Designing an antibody against a DUF6894 protein

An arginine in a loop at one side of this site meets both a tyrosine and an asparagine of the starting antibody's light chain. The target is a DUF6894 domain-containing protein from Caulobacterales, possibly just one domain of it, and the binder is an antibody Fv.

Target sequence: MRYFFQLSDGHVLTDDEGEVFDNLDSAKVEAARIAGEWLRDNADEFAHEGTLLVEVLDERRAVLATVAVEANAPTGTVH

Starting design: VH: QVQLQQSGPELVRPGASVKMSCKASGYTIPIPGVHWVKQRPGQALEWIGMIKPKSGRTTLNQKFRGKATLNVDKSSNTAYMQLSSLTSEDSAVYYCARLLLSAAYWGQGTTLTVSS VL: DIQMTQSPASLSASVGETVTITCRASENIKYLLTWYQQKQGKSPQLLVYNAGALAEGVPSRFSGSGSGTQFSLKINSLQPEDFGGYFCQHSYSKVLTFGGGTKLEVK

A model of the two together, with the target as the first chain:
């Protein structure tokens, strides 16, 4: 089945070609690789952005899965 | 569920400035941008711009440069929009929204009335 | 900037009828077209994303189609709750633009 990948850091980047995988689990692994490559190439920006989404789409471009990466400061910290 | 709570209605005089807020809570999937949208009575929506809530970086519609200023306060998870040099053309409902292509979360709107 | 031309501006229909609303983009936006419903005095609600994907909880009587520059929203067998405003939005560029809207009225 052909899957498509959609990145978002506030602006949307699309993948017009897609890639064939045997199943959704394999497509989710590729989504994780895409997120890792983006983080490697954009580490300084991500440290300030704090949020990246990679969505796995079917041929209808419906979302089947989302890989989300967040950088957060600790919340609820008591001094 | 994501909730966006906007500040209350504003009645202001021409030439003044106004600052409205949008506080996010309750979401389980991170959404990277906060969008601001204008809607005059009976008219189409106009996109004002987007601010990334963690970095404070913005993208503005050129039409609103000099009119709108977007800011965030990360400690309170609150986005702000300031409108300056108000005229009657600025009277509208203003929405904040968190837009992910497969999901969209909109605030209830803030009504601005600019009246002499 | 990418302009979105939506038609018709207003439309009257009866419960049970099927209606179609269209949007045209001034340039190729691929499939990055979103449809919203907006009831009088309410915030917009997401119906369709990526031209043809239904948002969660949206009834199957709604369908979106198109790519490139021509897009349609179809509502089969109108229900009383379907009357209200509809508009499209593109997210192909960093500047988002909305269609002019369609007012769907009962008659």
């Amino acid at each position: 089945m052909r899957y498509f990948f959609q990145l978002s850091d506030g602006h949307v980047l699309t993948d017009d070609e897609g890639e064939v995988f045997d199943n959704l689990d394999s497509a989710k692994v590729e989504a994780a690789r895409i997120a890792g490559e983006w983080l490697r190439d954009n580490a300084d920006e991500f440290a300030h952005e704090g949020t990246l989404l990679v969505e796995v789409l079917d041929e209808r471009r419906a979302v089947l899965a989302t890989v989300a990466v967040e950088a957060n400061a600790p919340t609820g910290t008591v001094h | 569920q994501v909730q966006l709570q906007q500040s209350g209605p504003e009645l202001v005089r021409p030439g003044a400035s106004v600052k409205m807020s949008c506080k996010a809570s309750g979401y389980t999937i991170p959404i990277p941008g906060v969008h601001w949208v204008k809607q005059r009575p009976g008219q189409a929506l106009e996109w004002i711009g987007m601010i990334k809530p963690k970095s404070g970086r913005t993208t503005l519609n050129q039409k609103f440069r000099g009119k709108a200023t977007l800011n965030v306060d990360k400690s309170s998870n609150t986005a702000y929009m300031q409108l300056s040099s108000l005229t009657s053309e600025d009277s509208a409902v203003y929405y904040c929204a968190r837009l992910l292509l497969s999901a969209a979360y909109w605030g209830q709107g803030t009504t601005l009335t600019v009246s002499s | 900037d990418i302009q979105m031309t939506q038609s018709p501006a207003s439309l009257s229909a009866s419960v049970g009828e099927t209606v179609t609303i269209t949007c045209r983009a001034s340039e190729n936006i691929k499939y990055l077209l979103t449809w919203y419903q907006q009831k009088q005095g309410k915030s917009p609600q997401l119906l369709v994303y990526n031209a043809g994907a239904l948002a969660e909880g949206v009834p199957s009587r709604f369908s979106g189609s198109g790519s490139g520059t021509q897009f349609s929203l179809k509502i089969n067998s109108l229900q009383p709750e379907d009357f209200g405003g509809y508009f499209c939005q593109h997210s192909y560029s960093k500047v988002l633009t909305f269609g002019g809207g369609t007012k769907l009225e009962v008659k």

All structures and binding effects here are computed estimates that only experiments could confirm. Numbering runs sequentially along each chain, without an antibody numbering scheme. Each trial modifies the parent, the best design so far.

1. Does heavy-chain T59N + light-chain G52Q bring about stronger binding than the parent's? Prediction: No, binding about matches the parent's. In CDR-H2, asparagine keeps threonine's hydrogen bond to target H11 but loses the packing. In CDR-L2, glutamine lies against target R60, which glycine only grazes. The small loss and gain may cancel, and the parent stays.

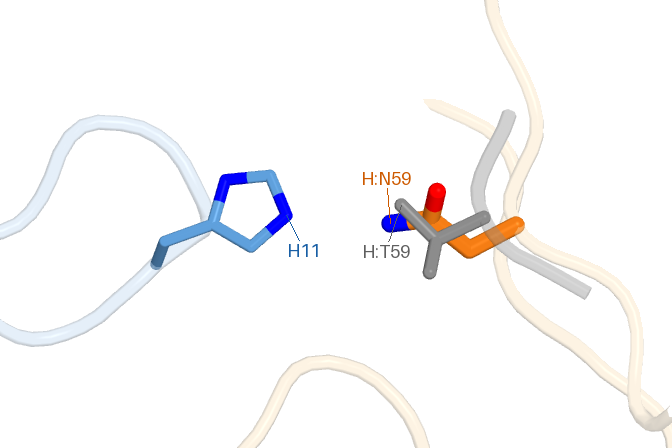
Heavy-chain T59N beside target H11, with the old side chain gray, the new one orange and the target blue. Each close-up shows one of several predicted models, with close polar atoms joined by dashes; the text counts only contacts that most of the models share.

2. Does light-chain Y49L help or hurt? Prediction: It hurts. This framework tyrosine rests on target A62 and V63 and hydrogen-bonds to the V63 backbone. Leucine, shorter and without a hydroxyl, makes no lasting contact, which probably explains the decline. Heavy-chain L101 gains packing, but heavy-chain K54 and S55 lose hydrogen bonds. The tyrosine is kept.

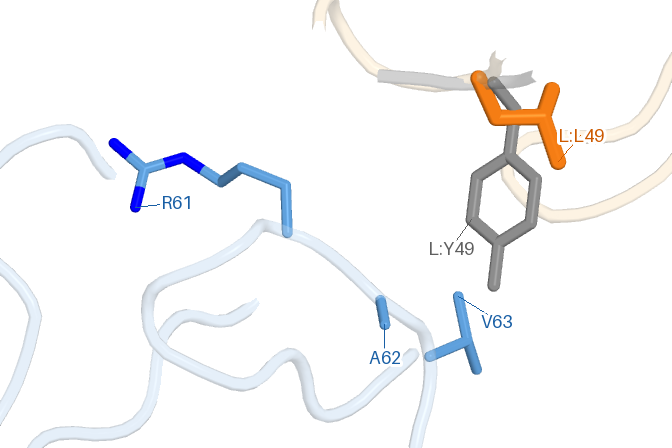
Light-chain Y49L with target R61, A62 and V63.

3. Is the heavy-chain L101N + light-chain L96W variant predicted to bind more strongly? Prediction: Yes, it appears to. In CDR-H3, leucine packs against target Q6 and V12, whereas asparagine hydrogen-bonds to Q6 and E55 and packs on E55. An amide plausibly suits these polar strand residues better. Light-chain position 96 in CDR-L3 has no steady target contact either way, but tryptophan could act indirectly, so neither substitution earns sole credit. Both enter the parent.

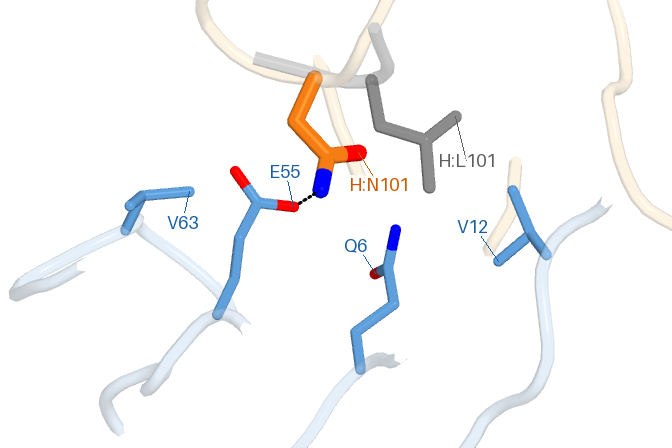
Heavy-chain L101N with target Q6, V12, E55 and V63.

4. Should heavy-chain K54Y + light-chain Y49H be avoided? Prediction: Yes, binding drops sharply. In CDR-H2, tyrosine retains lysine's contacts with target E49, G50 and N72 but cannot form its salt bridge to E70. The light-chain histidine only brushes target R61 and V63, giving up the backbone hydrogen bond. Either loss could matter, and the pair is discarded.

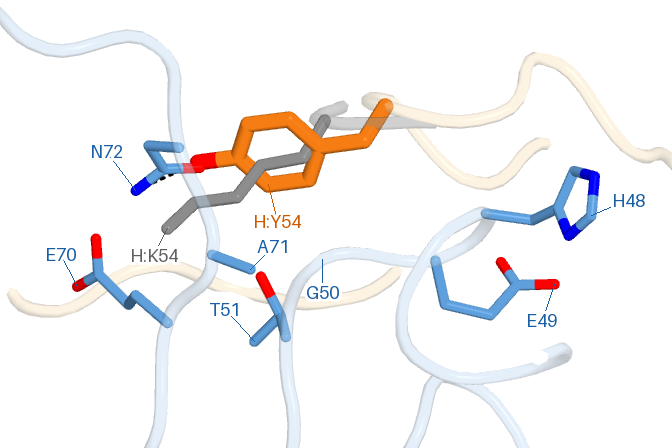
Heavy-chain K54Y among target residues including E49, G50, E70 and N72.

5. Does heavy-chain S102A bring about stronger binding than the parent's? Prediction: Yes, stronger binding results. This CDR-H3 serine scarcely reaches target V63, and alanine has no steady contact. However, neighboring heavy-chain N101 now packs on V63, while heavy-chain P30 and S55 gain packing on target A68 and E49, respectively. Removing a hydroxyl near a nonpolar valine may let the loop settle. Alanine is carried forward.

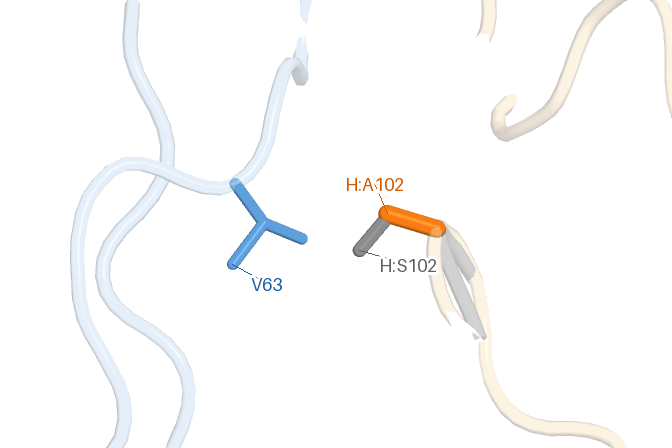
Heavy-chain S102A beside target V63.

6. Does heavy-chain R57K help or hurt? Prediction: Neither. The CDR-H2 arginine forms salt bridges with target E45 and E49 and leans on H48. Lysine keeps only the E45 bridge, while heavy-chain K52 also pairs with E45. Preserving positive charge may be enough beside this acidic patch. The parent is unchanged.

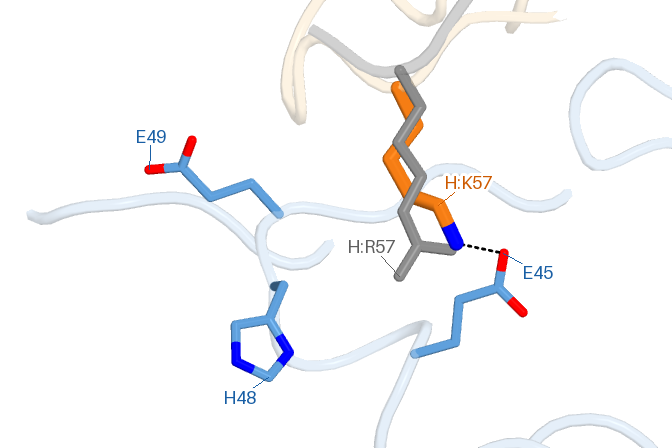
Heavy-chain R57K with target E45, H48 and E49.

7. Is the light-chain Y49M variant predicted to bind more strongly? Prediction: No, it appears to bind much more weakly. Like leucine, methionine loses both the packing on target A62 and V63 and the backbone hydrogen bond. A greasy side chain alone seems unable to replace the hydroxyl-bearing ring, so tyrosine stays.

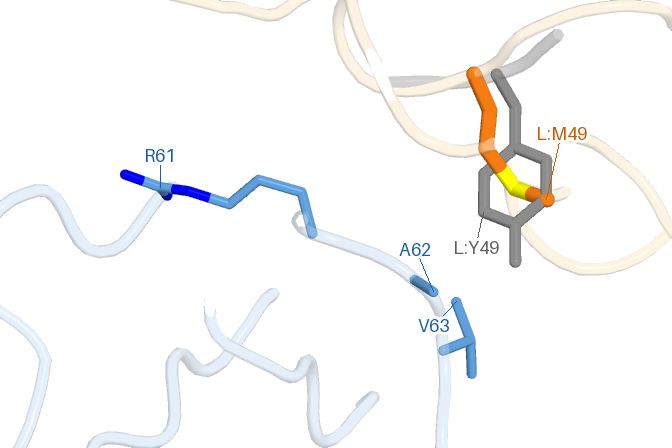
Light-chain Y49M with target R61, A62 and V63.

8. Should light-chain N50D + K94L be avoided? Prediction: Yes, binding falls steeply. In the parent, N50 in CDR-L2 hydrogen-bonds to target Q6 and the R61 backbone, and K94 in CDR-L3 rests on target H11. The variant cannot be placed reliably on the target, so its contacts cannot explain the result. Aspartate lacks asparagine's side-chain hydrogen-bond donor, and both substitutions make the binder more negative against an acidic target, but these causes are conjecture. Neither substitution is retained.

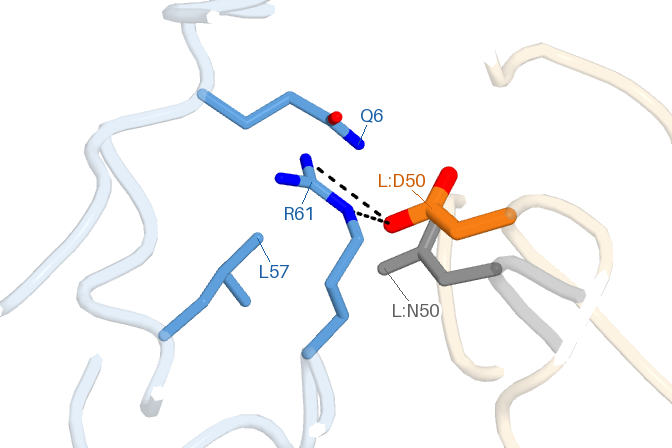
Light-chain N50D with target Q6, L57 and R61.

9. Does light-chain A53P + Y92K bring about stronger binding than the parent's? Prediction: Yes, binding strengthens. In CDR-L2, alanine touches only target A62, whereas proline lies along R60, R61 and A62. Its ring may fill space against this loop while stiffening the binder. Light-chain position 92 in CDR-L3 makes no steady contact before or after, though the added charge could contribute. The pair is carried forward with the credit unresolved.

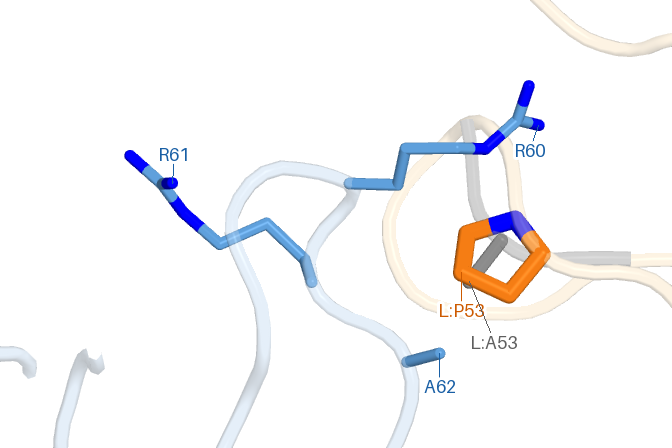
Light-chain A53P with target R60, R61 and A62.

10. Does heavy-chain I31P help or hurt? Prediction: It hurts. This CDR-H1 isoleucine has no steady target contact, and proline merely skims target L53. Meanwhile heavy-chain P30 leaves target A68, and heavy-chain K54 and N101 lose hydrogen bonds to target G50 and Q6, respectively. A third consecutive proline may distort the loop. Isoleucine remains.

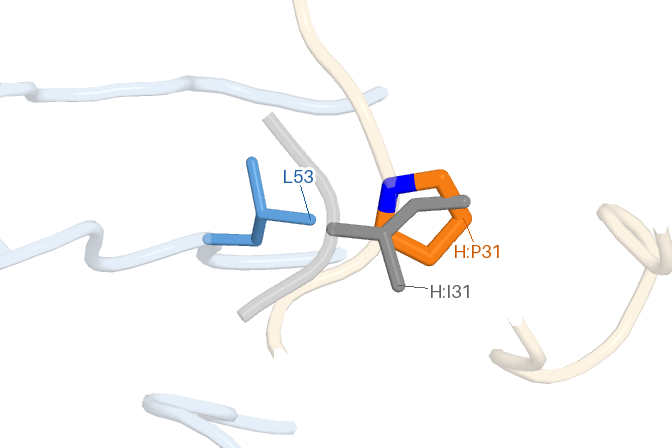
Heavy-chain I31P beside target L53.

11. Is the heavy-chain N101L + light-chain Y31A variant predicted to bind more strongly? Prediction: No, it appears far weaker. Leucine packs against target Q6, E55 and V63 but forfeits asparagine's hydrogen bonds. In CDR-L1, alanine loses all of tyrosine's packing on target T14, L57 and R61. The result fits a preference for the amide seen in trial 3, but the missing ring could account for much of it. The parent stands.

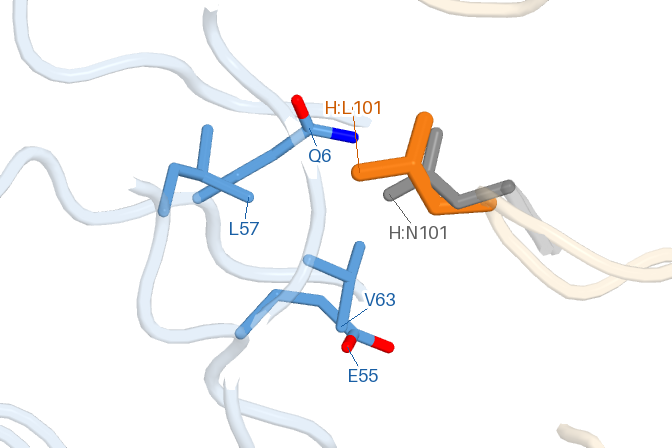
Heavy-chain N101L with target Q6, E55, L57 and V63.

12. Should heavy-chain P30Q + P32H be avoided? Prediction: Yes, binding drops greatly. In CDR-H1, P30 sits on target A68 and E70, and P32 nestles among target D9, G10, T51 and L53. Glutamine only grazes E70, histidine only grazes L53, and the antibody shifts position. The prolines probably supply both a close fit and loop shape, although this trial cannot separate their roles. Both are kept.

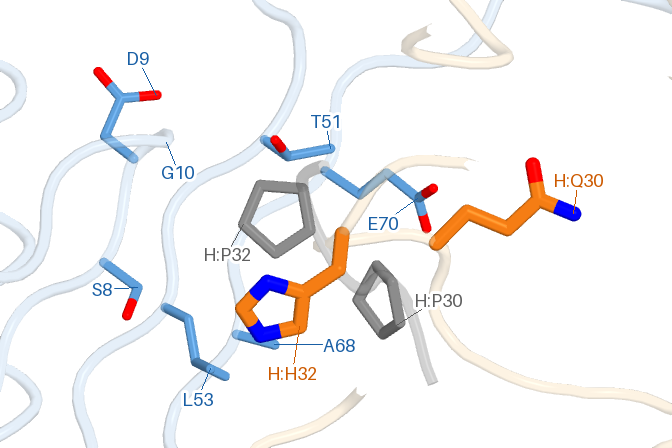
Heavy-chain P30Q + P32H with target residues including D9, G10, T51, L53, A68 and E70.

13. Does heavy-chain Y27T + light-chain Y49W bring about stronger binding than the parent's? Prediction: No, binding weakens greatly. In CDR-H1, threonine loses tyrosine's packing on target H79. The light-chain tryptophan still touches target A62 but loses the packing and hydrogen bond at V63. This suggests that an aromatic ring alone is insufficient, though the heavy-chain substitution may share the blame. Neither is adopted.

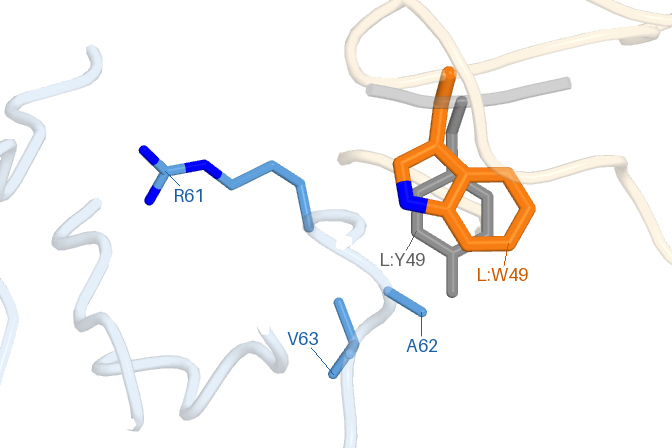
Light-chain Y49W with target R61, A62 and V63.

14. Does heavy-chain T28D + K54P help or hurt? Prediction: It hurts. Position 28 in CDR-H1 has no steady target contact with either residue. K54 hydrogen-bonds to target T51, N72 and the G50 backbone and pairs with E70, whereas proline just packs on target E49. As with tyrosine in trial 4, losing the charged tip is a plausible cause, but neither trial isolates it. The parent stays.

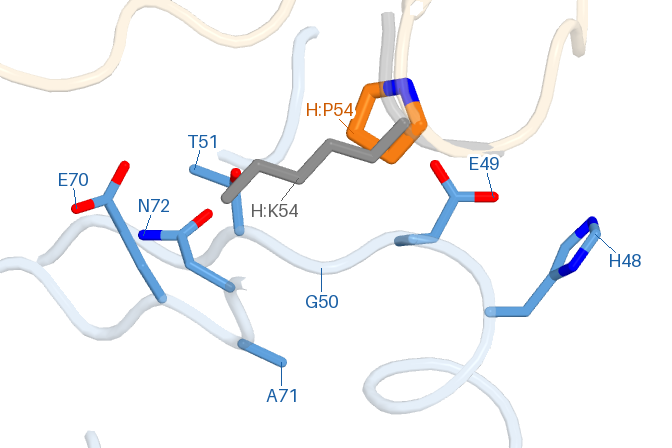
Heavy-chain K54P with target residues including E49, G50, T51, E70 and N72.

15. Is the heavy-chain P32D variant predicted to bind more strongly? Prediction: No, it appears to bind far more weakly. Aspartate gives up proline's seat among target D9, G10, T51 and L53 and only brushes target S8. The antibody shifts, and heavy-chain K52 loses its salt bridge and hydrogen bond to target D9. As with histidine, losing the compact, rigid ring is the likely problem, perhaps worsened here by repulsion from D9. Proline is retained.

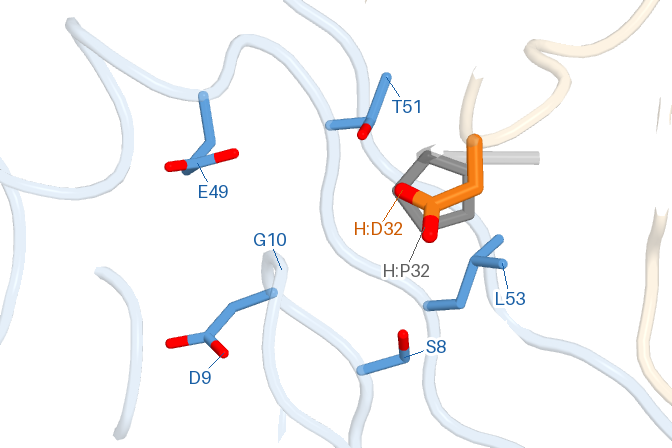
Heavy-chain P32D with target residues including S8, D9, G10, T51 and L53.

The best design is that of trial 9, combining heavy-chain L101N + S102A with light-chain A53P + Y92K + L96W. It is predicted to bind far better than the start, with a confidently modelled interface.

Final design: VH: QVQLQQSGPELVRPGASVKMSCKASGYTIPIPGVHWVKQRPGQALEWIGMIKPKSGRTTLNQKFRGKATLNVDKSSNTAYMQLSSLTSEDSAVYYCARLLNAAAYWGQGTTLTVSS VL: DIQMTQSPASLSASVGETVTITCRASENIKYLLTWYQQKQGKSPQLLVYNAGPLAEGVPSRFSGSGSGTQFSLKINSLQPEDFGGYFCQHSKSKVWTFGGGTKLEVK

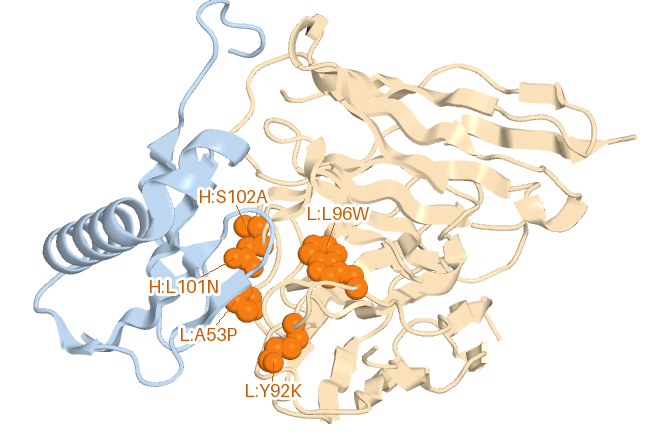
The whole final complex, with the target pale blue, the binder pale orange and side chains that differ from the start as orange spheres.

For this target, the predictions most clearly favor heavy-chain P32 against target D9, G10, T51 and L53, and light-chain Y49 against target A62 and V63, hydrogen-bonding to the V63 backbone. They also favor a small nonpolar alanine at heavy-chain 102 and keeping isoleucine at heavy-chain 31. Heavy-chain 57 accepts either arginine or lysine.

Paired substitutions give less certain support for an amide at heavy-chain 101 facing target Q6 and E55, a lysine at heavy-chain 54 facing target E70, and a proline at heavy-chain 30. The same caution applies to light-chain Y31, N50 and P53 around target R61. The predictions argue against polar or charged replacements for heavy-chain P32, another proline beside it, any tested replacement for light-chain Y49, and combinations that strip away the binder's hydrogen-bond donors and positive charges.